Client: My target is D,D-heptose 1,7-bisphosphate phosphatase from Halobacillus: MRAVFIDRDGTLGGSDQIEYPGEFTLYKGVEEHIRKLKDSGFLLFSFTNQPGISEGRCSKEQFRKELLGFGMDDVYLCPHKPSDQCECRKPATGMIEEACYDYHLKLNECIVIGDRLKDMEAGKRAGCKRILVRTGGGEEALRELERNQEVVFIHYVAIDINDAIQWLLRSL

My starting design is a 78-residue minibinder: QESPARREVRELVKELVRRQLKLSDDSLIPLKITYENEDEPSLDNVVGITAQVGVPEPGKRGIEFDERRIDVAALLAQ

Folding the sequences together gives this model.
């Protein structure tokens, strides 16, 4: 089986403010593009670092309900702070590996979509294809890639998640 | 974080790669450069170059990248 791992903040939506479930707004056209991608035979998984959970600011269930409501097939969350040294917080691969176990994925046929280099690094370590979106932190991620000699290979740089999905659909 | 010496080498190699591959000025060319002695980065010490090449195309919104290993000896001989 094959899947697309999609980051939440700065990739599916958001603003320049802290946005938890109830305040988070999808970018225009995302719901339609998610439906098209699912109809093409991909499983869609959220994989998001949400340290606000361990800080008591929101629950796993609230994030899960929101993301399933956007059309994700399943939701993977890391609730940990960076200082917790867990195995799931990106750029670690624990969320991707859990999904791989749960769904019997062929990781070399899976895709990561995110707006930060830690998303790309998690994808690289797990053996997924990698798409960087320029929304959210993506422009800064691209500038950092050009400054840094430790370059993670990125297969496609999309202007937004809808462009990323269109590119995937064309590459079938 | 990148030293001035490493930046100077990276910019020189980028220009050489752009010329060798006949790439446009707006092409993106992230580089990974390996040195024989990482403490003394210089053009003479380069032993490995991998380039990611992203060429913007008219009418396309995103940029597809292709990874290429660069022949260091051939590059420096031009």
């Amino acid at each position: 089986m094959r899947a697309v791992f999609i980051d939440r903040d700065g990739t599916l939506g958001g603003s320049d403010q802290i946005e938890y479930p109830g305040e988070f707004t999808l970018y225009k056209g995302v719901e339609e593009h998610i439906r098209k991608l699912k109809d093409s035979g991909f499983l869609l998984f959220s994989f998001t670092n949400q340290p606000g959970i361990s800080e008591g600011r929101c629950s796993k269930e609230q994030f899960r309900k929101e993301l399933l409501g956007f059309g994700m097939d399943d939701v993977y969350l890391c609730p940990h702070k960076p200082s917790d040294q867990c195995e799931c917080r990106k750029p670690a691969t624990g969320m991707i590996e859990e999904a791989c176990y749960d769904y019997h994925l062929k990781l070399n046929e899976c895709i990561v979509i995110g707006d930060r280099l830690k998303d790309m690094e998690a994808g690289k370590r797990a053996g997924c294809k990698r798409i960087l979106v320029r929304t959210g932190g993506g422009e800064e991620a691209l500038r950092e890639l050009e400054r840094n000699q430790e370059v993670v290979f990125i297969h496609y740089v999309a202007i937004d998640i809808n462009d990323a999905i269109q590119w995937l659909l064309r590459s079938l | 974080q990148e030293s001035p010496a490493r930046r100077e080498v990276r910019e020189l190699v980028k220009e050489l790669v752009r010329r060798q591959l006949k790439l446009s000025d707006d092409s993106l060319i992230p580089l990974k450069i390996t040195y024989e002695n990482e403490d003394e980065p210089s053009l003479d010490n380069v032993v490995g170059i991998t380039a990611q090449v992203g060429v913007p195309e008219p009418g396309k919104r995103g940029i597809e990248f292709d990874e290429r290993r660069i022949d260091v000896a051939a590059l420096l001989a031009q």

Where does it sit?

Consultant: Mainly along target residues Leu142 to Trp167, a stretch of helix, loop and strand offering hydrophobic side chains, acidic groups and exposed backbone. All structures and effects of sequence changes here are computed, not measured.

Client: Following Arg6→Gln and Arg10→Asn, how does binding compare with the start?

Consultant: In the binder's first helix, Arg6 grazes target Gln149, and Arg10 hydrogen-bonds to the backbone of target Glu146. Predicted binding is comparable, so the start remains the running best. Neither new residue keeps a steady contact, suggesting these arginines contribute little here.

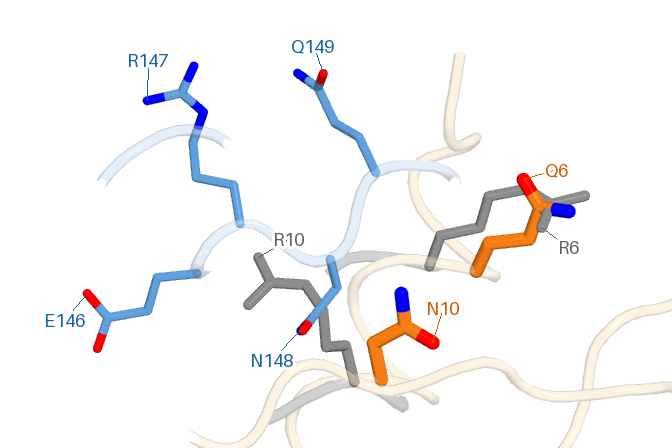
Arg6→Gln and Arg10→Asn, with old side chains gray, new ones orange, and target Glu146, Arg147, Asn148 and Gln149 blue. In every panel, a dashed line is a polar contact in that particular model; the text counts only contacts that most of the models share.

Client: What is the expected outcome of Leu28→Arg with Ile63→Phe?

Consultant: Leu28, in the first strand, rests against target Leu142; loop residue Ile63 pairs backbones with target Val157. Binding probably improves, and this becomes the running best. Arg28 adds a salt bridge to target Glu146, despite nearby target Arg134, while Phe63 keeps the pairing and adds packing against Val157. Either replacement could explain the gain.

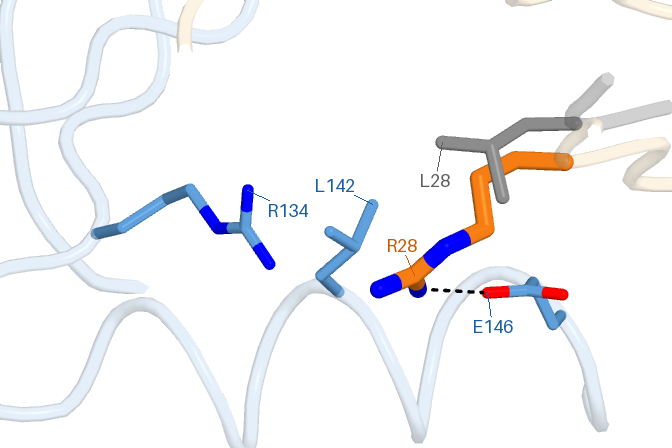
Leu28→Arg beside target Arg134, Leu142 and Glu146.

Client: How do Arg6→His and Glu64→Val change affinity?

Consultant: Arg6 skims target Gln149; loop residue Glu64 lies against target Tyr156 and Trp167, hydrogen-bonding to the latter. Predicted affinity falls sharply, so neither is kept. The mutant cannot be placed reliably. Losing Glu64's contacts is a plausible cause, though not an isolated one.

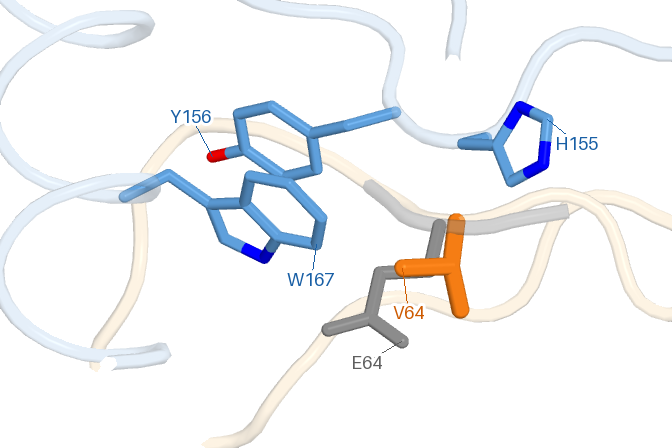
Glu64→Val beside target His155, Tyr156 and Trp167.

Client: How would Arg28→Ile and Asp66→Trp change the interaction?

Consultant: Arg28 touches target Leu142 and bridges to Glu146; Asp66, in the binder's third strand, brushes target Phe153. The modelled strength hardly changes, so the running best stays. Ile28 still meets both neighbours, and Trp66 finds no steady partner. The salt bridge appears dispensable.

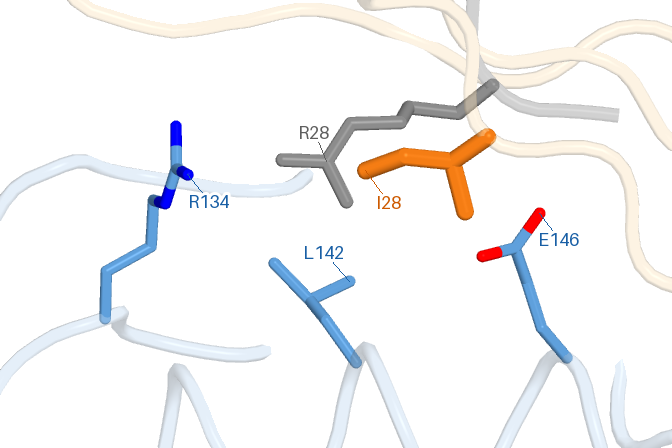
Arg28→Ile beside target Arg134, Leu142 and Glu146.

Client: Would swapping to Leu31→Val with Phe65→Tyr improve our hit?

Consultant: First-strand Leu31 lightly touches target Asn148, Gln149 and Val151. Loop residue Phe65 nestles among target Leu142, Leu145, Phe153, Ile154 and Val157. The swap is a large predicted setback and is dropped. No dependable pose emerges; a hydroxyl may be costly in that hydrophobic patch, but Val31 could also be responsible.

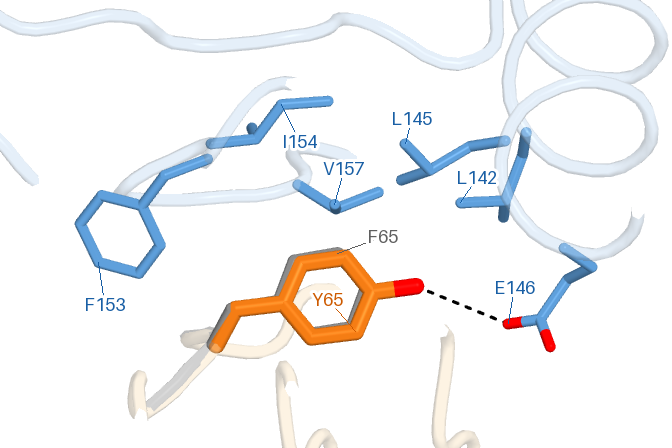
Phe65→Tyr among target Leu142, Leu145, Phe153, Ile154 and Val157.

Client: Following Lys14→Glu and Phe63→Tyr, how does the binder compare with the running best?

Consultant: First-helix Lys14 just reaches target Glu146, while Phe63 packs and pairs with target Val157. The mutant is predicted to bind far worse and is set aside. Glu14 has no steady contact, Tyr63 retains the Val157 contacts, and binder Phe65 leaves target Phe153. Charge repulsion or the added hydroxyl might be responsible.

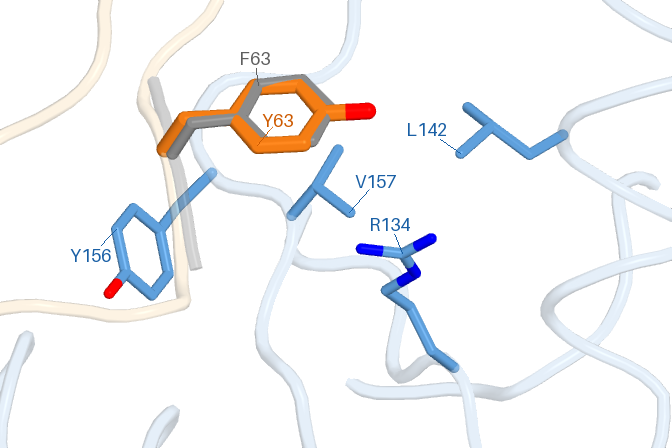
Phe63→Tyr beside target Arg134, Leu142, Tyr156 and Val157.

Client: What should I expect from Gln52→Met with Glu64→Val?

Consultant: Second-strand Gln52 touches target Val151 and Phe153 and hydrogen-bonds to the target backbone at Val152 and Ile154. Glu64 engages target Tyr156 and Trp167. Expect greatly diminished binding; neither carries forward. Met52 packs but loses both hydrogen bonds, and Val64 loses Trp167. Both losses may matter.

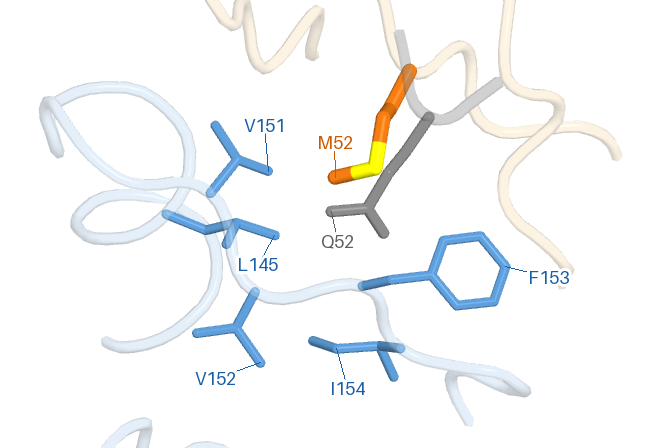
Gln52→Met beside target Leu145 and Val151 through Ile154.

Client: How does Pro30→Ala change affinity?

Consultant: Pro30, in the first strand, sits against target Leu145 and Glu146. Computed affinity is about unchanged, so proline stays. Alanine touches the same residues, suggesting the ring is unnecessary.

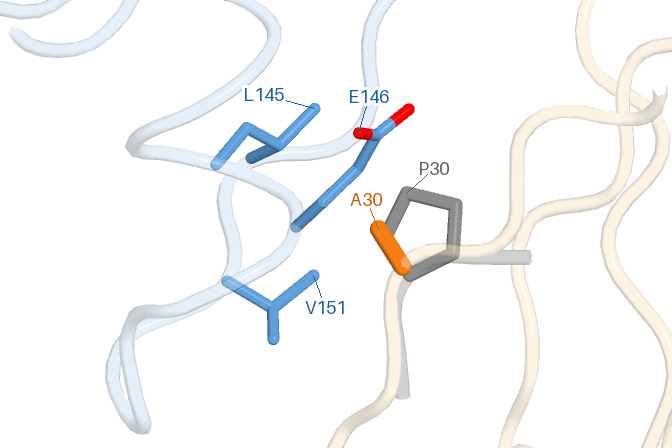
Pro30→Ala beside target Leu145, Glu146 and Val151.

Client: How would Pro30→Ala together with Phe65→Met change the interaction?

Consultant: Pro30 meets target Leu145 and Glu146, and Phe65 occupies the hydrophobic patch around target Phe153. The pair is predicted to strengthen binding, and both join the running best. Ala30 touches Leu145. Met65 contacts target Phe153, Ile154 and Val157 and pairs backbones with target His155. Since Ala30 alone was neutral, methionine likely drives the gain, perhaps because its flexibility lets the backbone settle.

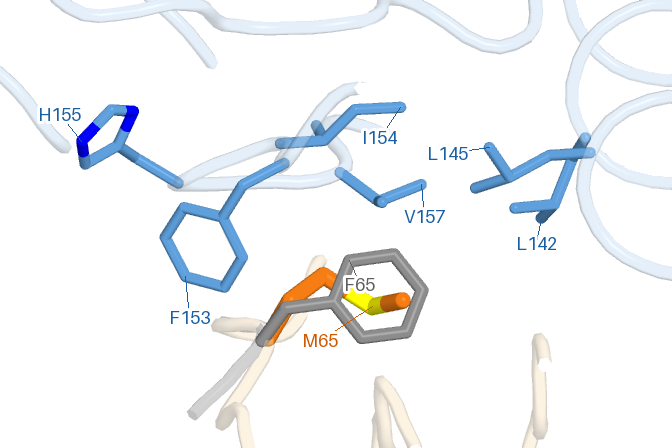
Phe65→Met beside target Phe153, Ile154, His155 and Val157.

Client: Would adopting Arg28→His improve our hit?

Consultant: Arg28 contacts target Leu142 and bridges to target Glu146, close to the target's positive Arg134. Yes, the prediction is an improvement, giving a new running best. His28 keeps the packing and hydrogen-bonds to Glu146, and binder Glu2, Arg7 and Arg10 gain contacts at target Arg147 or Asn148. Less repulsion may help, but the Ile28 mutant also removed that charge without gaining, so histidine's polar contact may count too.

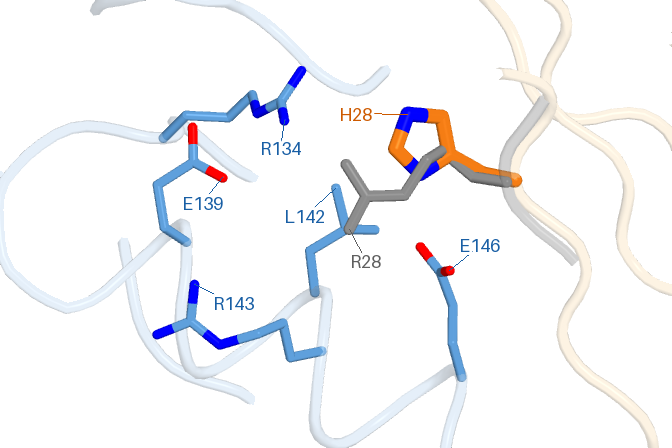
Arg28→His beside target Arg134, Leu142 and Glu146.

Client: After Arg61→Lys, how does binding compare?

Consultant: Loop residue Arg61 lies against target Ile159 and Asp163 and forms a salt bridge with target Asp160. Modelled binding is comparable, and arginine stays. Lysine keeps the packing without the bridge, which therefore seems to add little.

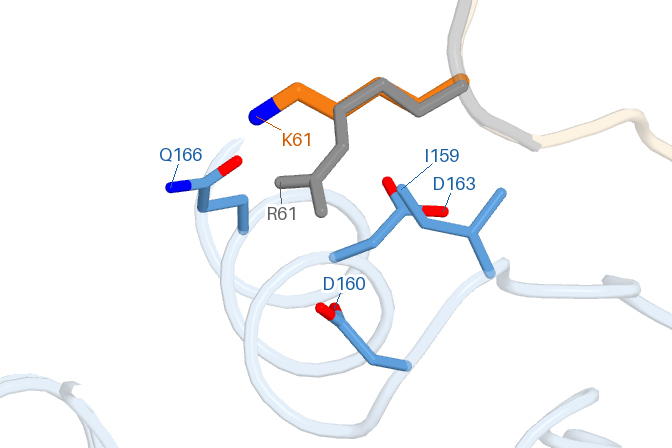
Arg61→Lys beside target Ile159, Asp160 and Asp163.

Client: What is the expected result of Leu31→Tyr?

Consultant: Leu31 now shares a backbone hydrogen bond with target Glu150. Much weaker binding is expected, so leucine stays. Tyr31 loses that bond and only grazes target Asn148, Gln149 and Val151. The bulky ring may push the strand out of position.

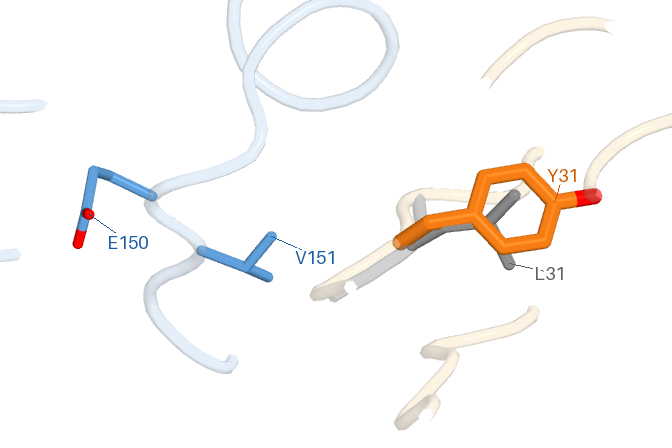
Leu31→Tyr beside target Glu150 and Val151.

Client: What do Lys14→Ile and Ile29→Tyr do to affinity?

Consultant: Lys14 now hydrogen-bonds to the backbone of target Glu146, which first-strand Ile29 only brushes. Predicted affinity drops steeply, and both are discarded. Ile14 loses contact, Tyr29 remains marginal, and the recently gained contacts with target Arg147 and Asn148 vanish. Losing lysine's bond may contribute, but the replacements cannot be separated.

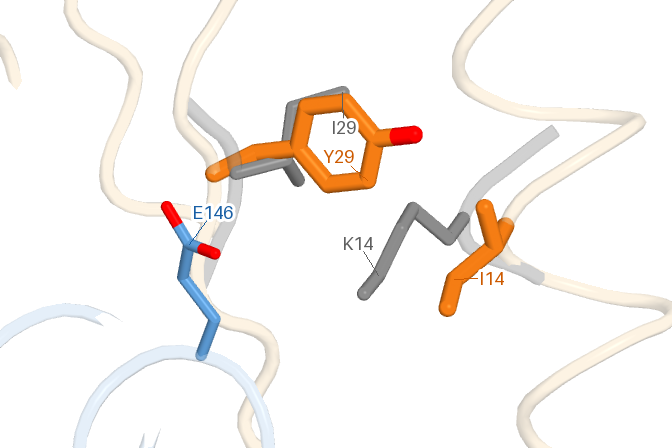
Lys14→Ile and Ile29→Tyr beside target Glu146.

Client: How would Ile29→Arg with Glu64→Leu alter the interaction?

Consultant: Ile29 skims target Glu146; Glu64 meets target Tyr156 and hydrogen-bonds to target Trp167. The computed interaction weakens greatly, leaving the running best unchanged. Arg29 remains peripheral, while Leu64 touches both rings without the hydrogen bond. Every mutant lacking Glu64 fares badly, hinting that its polar tip matters, though each carries a second replacement.

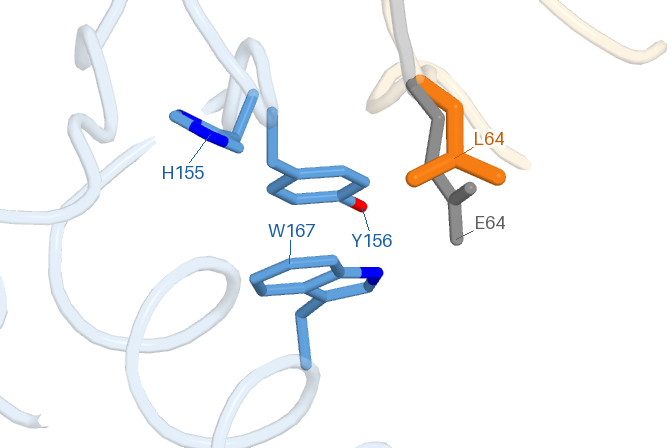
Glu64→Leu beside target His155, Tyr156 and Trp167.

Client: Would switching to Phe63→Leu with Glu67→Asn improve our hit?

Consultant: Phe63 packs and pairs with target Val157. Third-strand Glu67 rests on target Phe153, near the like charge of target Glu150. The switch is a large predicted setback and is not adopted. Both new residues keep the packing, Leu63 keeps the pairing, and the charge conflict disappears, so these local contacts don't explain the loss.

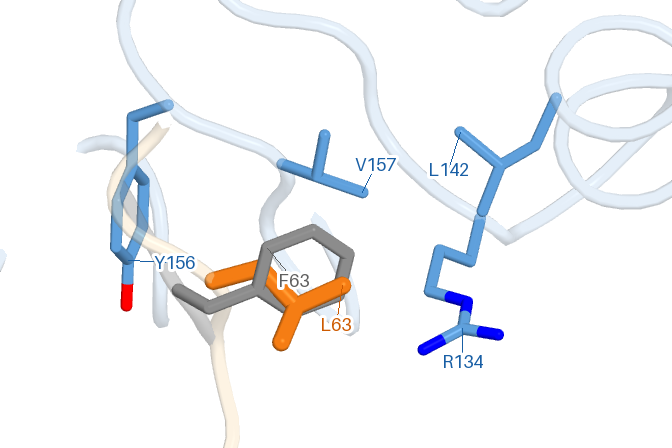
Phe63→Leu beside target Arg134, Leu142, Tyr156 and Val157.

Client: Following Phe63→Tyr alone, how does the binder compare?

Consultant: Phe63 holds target Val157 through both ring and backbone. Predicted binding is far worse, so phenylalanine stays. Tyr63 retains both contacts, although the binder's distant contacts with target Arg147 and Asn148 disappear, as in the preceding three mutants. The hydroxyl alone suffices for the loss, perhaps because it is costly to bury.

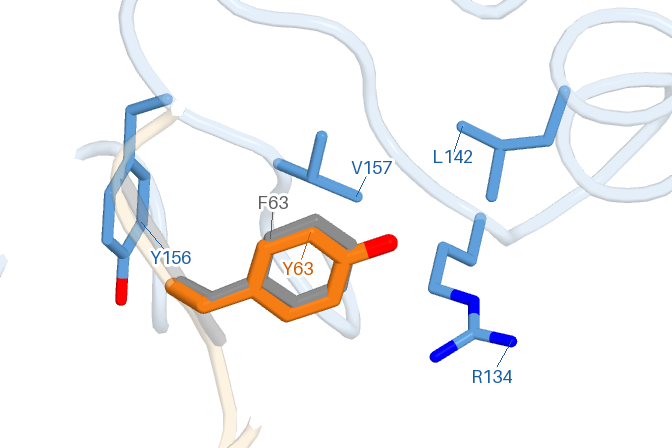
Phe63→Tyr beside target Arg134, Leu142, Tyr156 and Val157.

Client: Which design is best overall?

Consultant: The one carrying Leu28→His, Pro30→Ala, Ile63→Phe and Phe65→Met. It has a confidently modelled interface and is predicted to bind far better than the start: QESPARREVRELVKELVRRQLKLSDDSHIALKITYENEDEPSLDNVVGITAQVGVPEPGKRGFEMDERRIDVAALLAQ

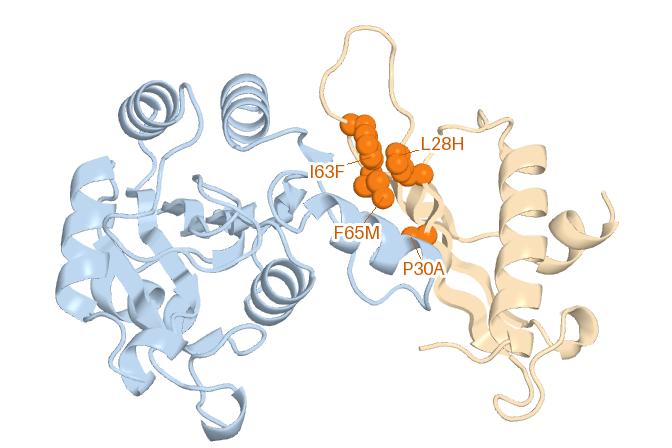
The whole final complex, with the target pale blue, the binder pale orange and side chains that differ from the start as orange spheres.

Client: What does this target want from a binder?

Consultant: The predictions favor a binder loop that pairs with the target backbone at His155 and Val157 while covering the neighbouring hydrophobic patch, with phenylalanine at binder position 63 and flexible methionine at 65. At 28 they favor histidine, which packs against target Leu142 and hydrogen-bonds to target Glu146 while usually carrying little charge. Less certainly, since the evidence comes from paired replacements, they favor keeping the hydrogen-bonding side chains of binder Gln52, Glu64 and Lys14.

Binder position 30 accepts proline or alanine, 61 accepts arginine or lysine, and the salt bridges at 28 and 61 seem optional. The predictions argue against tyrosine at 63 or 31, and more tentatively against tyrosine at 65, leucine at 63, and trading the polar contacts at 52 and 64 for purely hydrophobic ones.